User: The target is a DUF2247 domain-containing protein from Pseudomonas, or possibly one domain of it.

Target sequence: MTLLPLNGHYIFSKTPWLNWAQLLFGLDKGYIDEQGVSSYICDSLTNSSPEQAYEIATMAPTEQNSIRVLLQSLANKNSQEEIDVTKPWIFLLLSHLLENKEQFEDPLQIIEELYSDFDYPEEIAPLVRYMPLPDGVEGSENRLYENWKTALSDYKELFSKESH

Starting minibinder, 83 residues: DDRDDRDDRDDRRRRRDLIRVRRAFYEAWAEYEESGDFEGFLDVFEPELEDPRVRRLFEWFSTSENRTEALAKFGKVLDALAR

Predicted starting complex, target first:
Amino acid sequence: MTLLPLNGHYIFSKTPWLNWAQLLFGLDKGYIDEQGVSSYICDSLTNSSPEQAYEIATMAPTEQNSIRVLLQSLANKNSQEEIDVTKPWIFLLLSHLLENKEQFEDPLQIIEELYSDFDYPEEIAPLVRYMPLPDGVEGSENRLYENWKTALSDYKELFSKESH
Amino acid sequence: DDRDDRDDRDDRRRRRDLIRVRRAFYEAWAEYEESGDFEGFLDVFEPELEDPRVRRLFEWFSTSENRTEALAKFGKVLDALAR
Repeated sequence: MTLLPLNGHYIFSKTPWLNWAQLLFGLDKGYIDEQGVSSYICDSLTNSSPEQAYEIATMAPTEQNSIRVLLQSLANKNSQEEIDVTKPWIFLLLSHLLENKEQFEDPLQIIEELYSDFDYPEEIAPLVRYMPLPDGVEGSENRLYENWKTALSDYKELFSKESH
Repeated sequence: DDRDDRDDRDDRRRRRDLIRVRRAFYEAWAEYEESGDFEGFLDVFEPELEDPRVRRLFEWFSTSENRTEALAKFGKVLDALAR
């Protein structure tokens, strides 16, 4: 199993509240591909969705090259608030990796790579097996996996407080 | 001018058409699940809609090699539009 790109339906099942800028960030980073964006947006449709969302959702596979342009246009139309585009993708990647950890040779090594790729976010440091332990705490893989579940729970709580 | 009344009448007609097509789609899909005959599905179901989003999706749907995804997307678009 390869980690990237994530499946668009999976992303919708976990974070159905992504805005256009957050979705575009994932596309630009390769966390989701054009087919995944089309699938995600298709899952998110309502009768009040903008025309460009319907256009993205209904594109044929051979026409999906224009999805990024349309998504960029959607993101530009949403007036900028300062929105964290990064944390949802950290959550999604960690969630997918945990749920499928038996399909990866070394899931904890992949966490170390994600830690570096996201520029060492402090909330992930407890998941990294080469990090120094707090005084009086002994290391174990079980502790790392419990920290992993705790970090995911903390992300879920953060997202519900930012209210969607 | 009676633009507001005309717009409302057009919206109601469009919505009734969408609901009718959505029902026909799910009935045809149920038949397809029993028969496995996708060409038969295409022979029976062709939506007569003026909505360009649905027309474009039907063109993709009718030529797609990934039929499970095509059916699911068509259903979700119709569900969203008819809501």

Where is the site?

Advisor: It is a mostly helical surface of the target that includes His9, the stretch from Gln35 to Asn47 and the stretch from Glu51 to Gln64. The binder faces it with helices 3 and 4 and its C-terminal end. All structures and outcomes here are model predictions, so experiments might show something different.

User: In the first step, I'm worried that changing the binder's serine 64 to glutamine might wreck binding. Should I be?

Advisor: Yes, binding is predicted to worsen greatly. Ser64 lies in a loop and makes no lasting contact with the target, yet with glutamine the model cannot place the binder reliably. The contacts don't explain this.

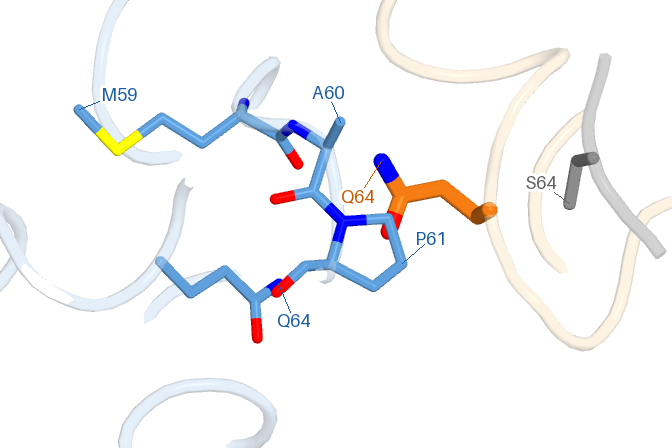
Serine 64 to glutamine, overlaid on the parent's pose near target Met59, Ala60, Pro61 and Gln64, with the old side chain gray, the new one orange and target residues blue. Throughout, dashed lines are the polar contacts of just the one model drawn; the text goes by what most predictions agree on, which may be fewer bonds.

User: Is lysine 76 to leucine a downgrade from the parent sequence?

Advisor: Yes, a large predicted downgrade. Lys76, on helix 4, rests against the target's Cys42 and Asp43 and forms a salt bridge with the latter. The variant has no dependable pose. Leucine is shorter and uncharged, and probably makes a poor neighbor for a carboxylate.

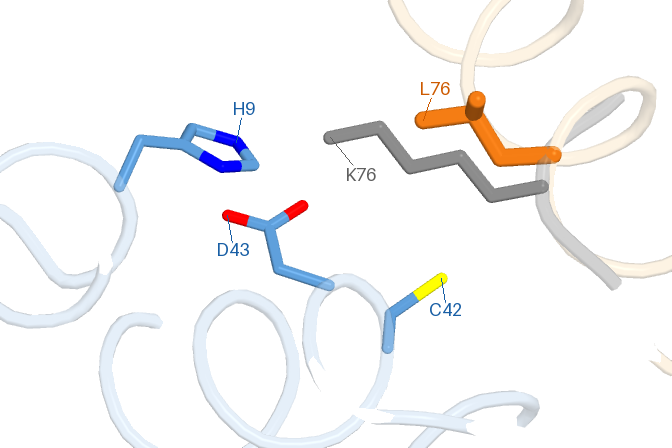
Lysine 76 to leucine, overlaid on the parent's pose beside target Cys42 and Asp43.

User: Explain what glutamate 69 to glutamine does to binding.

Advisor: It is predicted to impair it. Glu69, on helix 4, only grazes the target's Gln35 and Ser39, but with glutamine the binder's placement becomes uncertain. The two side chains are similar in size, so the charge may matter more than those faint contacts suggest.

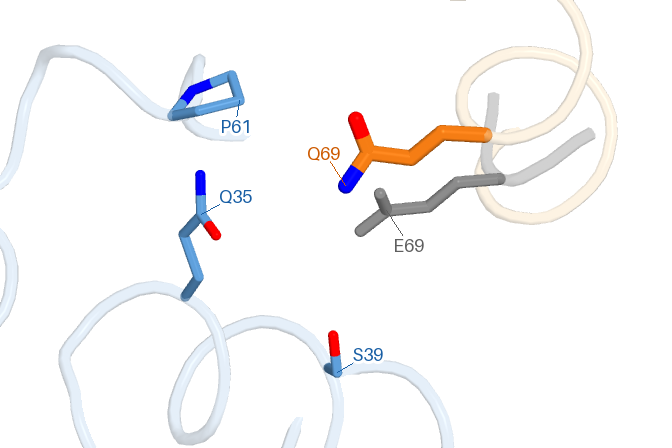
Glutamate 69 to glutamine, with target Gln35, Ser39 and Pro61.

User: Is the interaction likely to be reinforced by valine 77 to isoleucine?

Advisor: No, the predictions have it undermined. Val77, on helix 4, sits against the target's Tyr54, and the isoleucine variant finds no reliable pose. Both residues are hydrophobic and branched, so perhaps there is no room for the extra carbon.

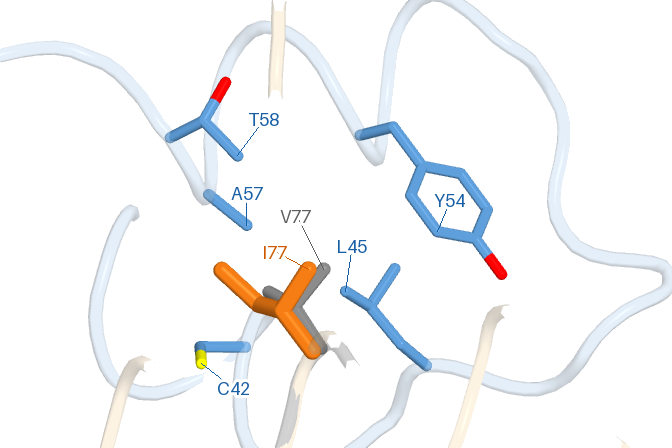
Valine 77 to isoleucine, with target Cys42, Leu45, Tyr54, Ala57 and Thr58.

User: Should I worry about glutamate 69 to alanine?

Advisor: Yes, predicted binding is far worse. The light touch on the target's Gln35 and Ser39 gives way to an uncertain pose. Alanine removes reach as well as charge, which may be why it costs more than glutamine does.

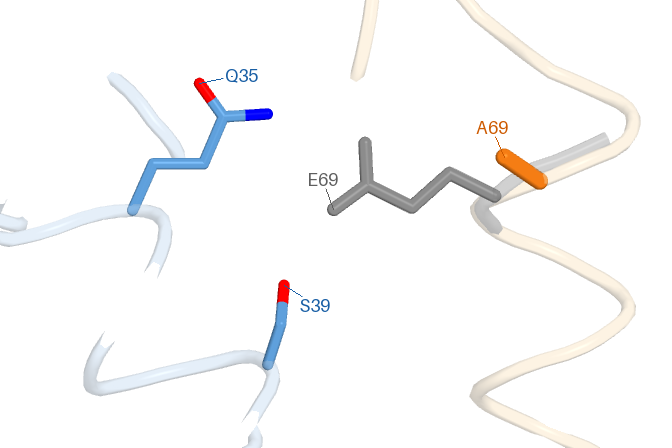
Glutamate 69 to alanine, overlaid on the parent's pose near target Gln35 and Ser39.

User: Should alanine 72 to histidine be considered a downgrade?

Advisor: No, it is a large predicted upgrade, and the variant becomes the parent sequence. Ala72, on helix 4, has no stable target contact, whereas histidine lies against the target's His9 and hydrogen bonds to its Asp43. A ring that also carries polar nitrogens seems suited to both partners.

Elsewhere, the binder's Glu69 gains contact with target His9, and its Arg83 with target Asn47. The binder's Arg56 leaves target Glu55, and Lys76 loses its salt bridge, so that bridge appears dispensable in this arrangement.

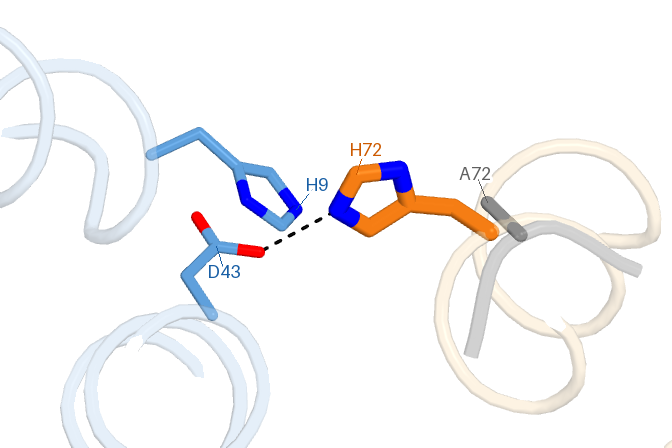
Alanine 72 to histidine, with target His9 and Asp43.

User: What does lysine 73 to glutamate do to binding?

Advisor: It is predicted to impair it severely. Lys73, on helix 4, touches the target's Cys42 and hydrogen bonds to its Ser38 and the backbone of its Ala57. With glutamate, no trustworthy pose emerges. A carboxylate cannot donate a hydrogen bond to a backbone carbonyl, and the target's nearby Asp43 may repel it.

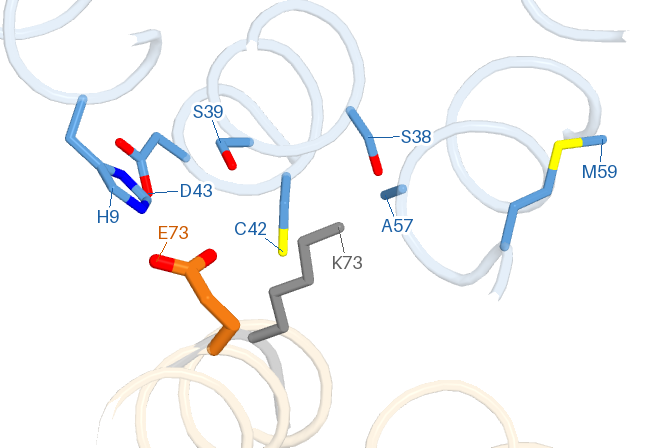
Lysine 73 to glutamate, overlaid on the parent's pose among target Ser38, Cys42, Asp43 and Ala57.

User: With His72 in the binder, is serine 64 to glutamine likely to reinforce the interaction?

Advisor: No, it is again predicted to undermine it badly. Ser64 still has no regular partner on the target, and the variant's placement is again unreliable. Serine may help shape the binder's loop, though the contacts cannot establish that.

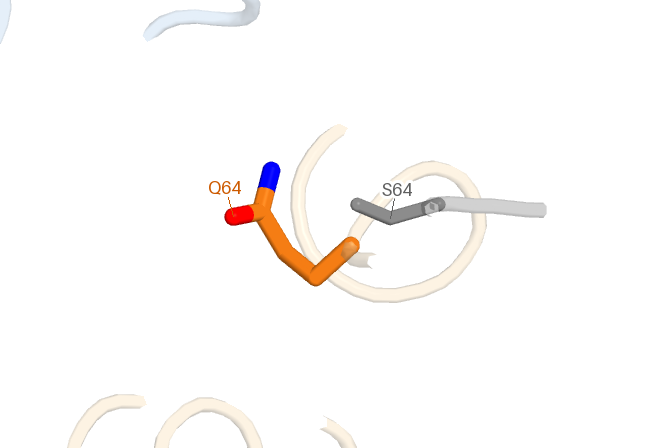
Serine 64 to glutamine, with no target residue close enough to be drawn.

User: Could glutamate 69 to aspartate wreck binding?

Advisor: Yes, binding is expected to worsen sharply. In the current parent sequence, Glu69 leans on the target's His9 and hydrogen bonds to both His9 and Ser39. Aspartate keeps the charge but is one carbon shorter, and the pose becomes uncertain. Together with glutamine and alanine, this suggests the position needs both length and charge.

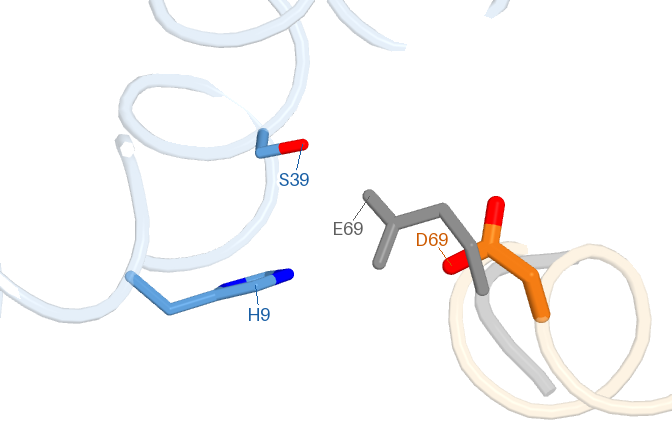
Glutamate 69 to aspartate, with target His9 and Ser39.

User: Would leucine 57 to methionine count as a downgrade?

Advisor: Yes, a large one in the predictions. Either side chain, on helix 3, contacts the target's Thr58. With methionine, however, the binder's His72 loses its packing against target His9, and Lys76 loses its packing against target Asp43. Replacing a branched side chain with a longer, flexible one may shift how helix 4 sits.

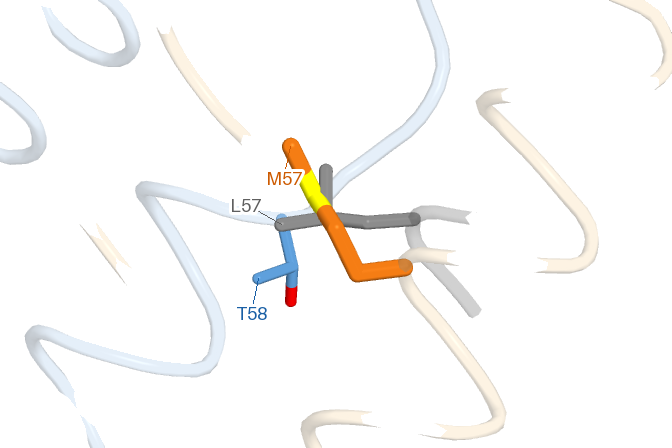
Leucine 57 to methionine, with target Thr58.

User: Explain the effect of histidine 72 to phenylalanine.

Advisor: It impairs predicted binding. Histidine engages the target's His9 and Asp43, while phenylalanine holds no lasting target contact, and the binder's Lys76 also comes away from Asp43. Phenylalanine's ring lacks the nitrogens for that hydrogen bond, so aromatic character alone seems insufficient.

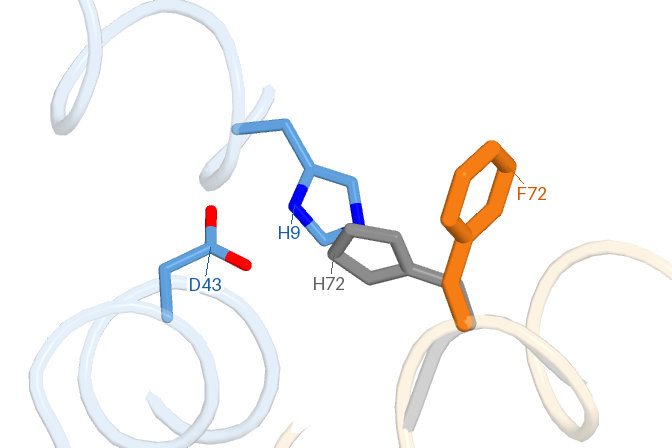
Histidine 72 to phenylalanine, with target His9 and Asp43.

User: Is histidine 72 to lysine likely to strengthen the interaction?

Advisor: No, it is predicted to weaken it greatly. Lysine could in principle pair with the target's Asp43, but histidine's contacts there and with His9 give way to an unreliable pose. The position seems to need a ring and hydrogen bonding together.

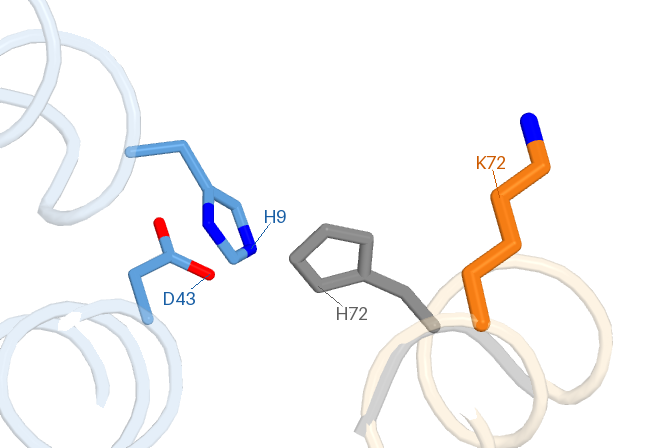
Histidine 72 to lysine, overlaid on the parent's pose beside target His9 and Asp43.

User: I'm worried about alanine 80 to glutamine. Should I be?

Advisor: Yes, computed binding is much worse. Ala80, near the end of helix 4, nestles against the target's Leu45, Thr46 and Tyr54. The model cannot settle on a placement with glutamine, which is probably too large for so close an approach.

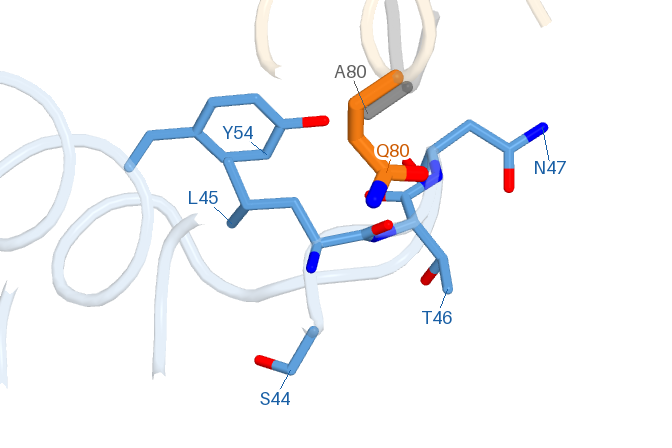
Alanine 80 to glutamine, overlaid on the parent's pose among target Leu45, Thr46, Asn47 and Tyr54.

User: Is tryptophan 60 to arginine a downgrade from the parent sequence?

Advisor: Yes, a predicted downgrade. Trp60, on helix 3, lies against the target's Ala60 and Pro61. Arginine instead touches the target's Thr58 and Met59, hydrogen bonds to the side chain and backbone of Thr58, and forms a salt bridge with Glu63. The binder's Lys76 also regains its bridge to target Asp43.

However, the binder's Arg53 loses target Tyr54, and Glu69 loses both its packing and its hydrogen bond with target His9. The new polar contacts apparently do not make up for these losses and for the broad ring against proline.

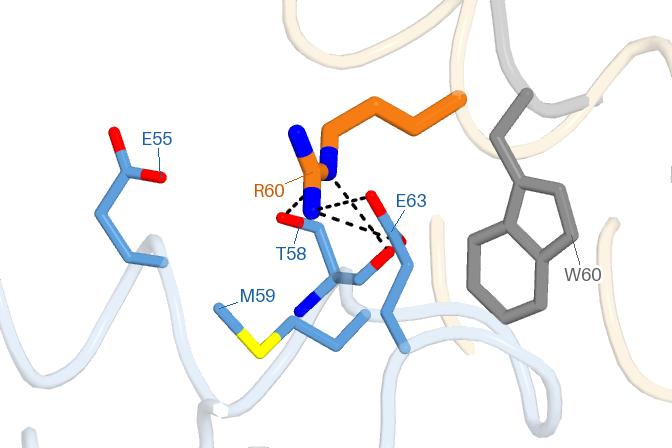
Tryptophan 60 to arginine, with the old binder overlaid on the new pose, near target Glu55, Thr58, Met59 and Glu63.

User: What does arginine 83 to glutamine do to binding?

Advisor: It is predicted to enhance it, and this mutation joins the parent sequence. Arg83, the binder's last residue, just rests against the target's Asn47. Glutamine touches both Thr46 and Asn47 and makes hydrogen bonds with Asn47, one from its own backbone and one to the target's backbone. A shorter, neutral amide probably fits this target loop more closely.

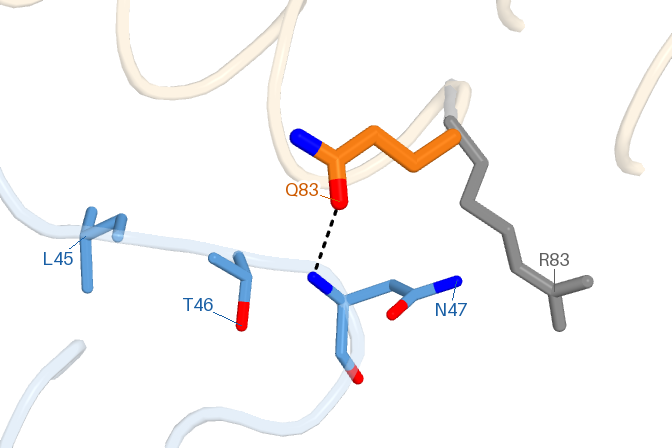
Arginine 83 to glutamine, with target Leu45, Thr46 and Asn47.

User: Is the interaction likely to be reinforced by phenylalanine 61 to leucine?

Advisor: Yes, the predictions show it reinforced, and the parent sequence takes this mutation too. Neither side chain, on helix 3, is in sustained contact with the target, so contacts don't explain the gain. A smaller hydrophobic residue might let the binder's own helices fit together better.

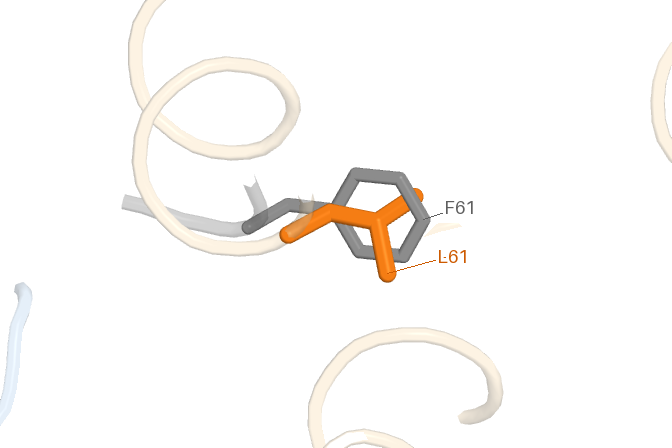
Phenylalanine 61 to leucine, with no target residue close enough to be drawn.

User: Might leucine 57 to tyrosine wreck binding?

Advisor: Yes, binding is predicted to worsen greatly. Tyrosine touches the target's Thr58 just as leucine does, so the contacts leave the drop unexplained. Since methionine also fares poorly, leucine's compact, branched shape may be what matters.

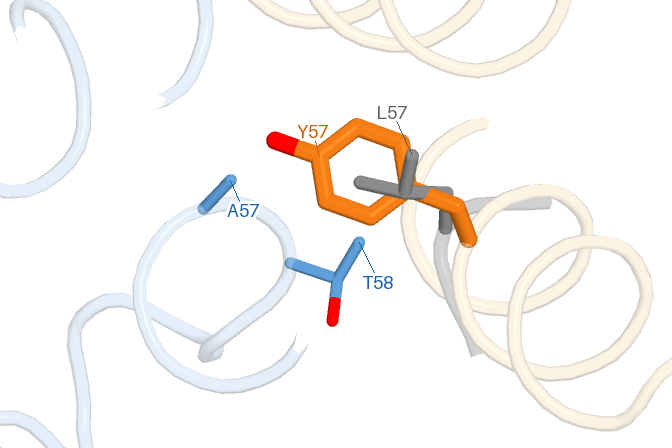
Leucine 57 to tyrosine, with target Ala57 and Thr58.

User: Which design is best overall?

Advisor: The one combining alanine 72 to histidine, arginine 83 to glutamine and phenylalanine 61 to leucine. Its predicted binding is far better than the starting design's, and its interface is modelled with confidence.

Final sequence: DDRDDRDDRDDRRRRRDLIRVRRAFYEAWAEYEESGDFEGFLDVFEPELEDPRVRRLFEWLSTSENRTEALHKFGKVLDALAQ

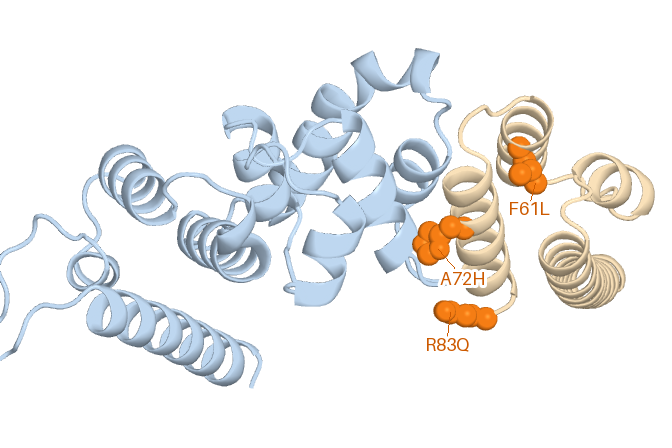
The final complex, with the target pale blue, the binder pale orange and side chains that differ from the start as orange spheres.

User: What does this target want from a binder?

Advisor: The predictions favor a precise polar face on helix 4: Glu69 reaching the target's His9 and Ser39, His72 linking its His9 and Asp43, Lys73 bonding to its Ser38 and Ala57, and Lys76 lying along its Cys42 and Asp43. Further on, they favor the binder's compact Val77 and small Ala80 near target Tyr54, which the binder's Leu81 also touches, then a neutral Gln83 against the target's Thr46 and Asn47.

On helix 3, they favor Leu57 against target Thr58 and Trp60 against target Pro61. The binder's Arg53 meets target Glu51 and Tyr54, and its Arg56 bonds to target Thr58, though neither is varied here. Away from direct contact, the binder does better with Leu61 and Ser64.

The predictions argue against added bulk at binder positions 77 and 80, longer side chains at 57, shortening or neutralizing Glu69, reversing the charge of Lys73, leucine at 76, and trading the ring of His72 or Trp60 for a flexible positive side chain.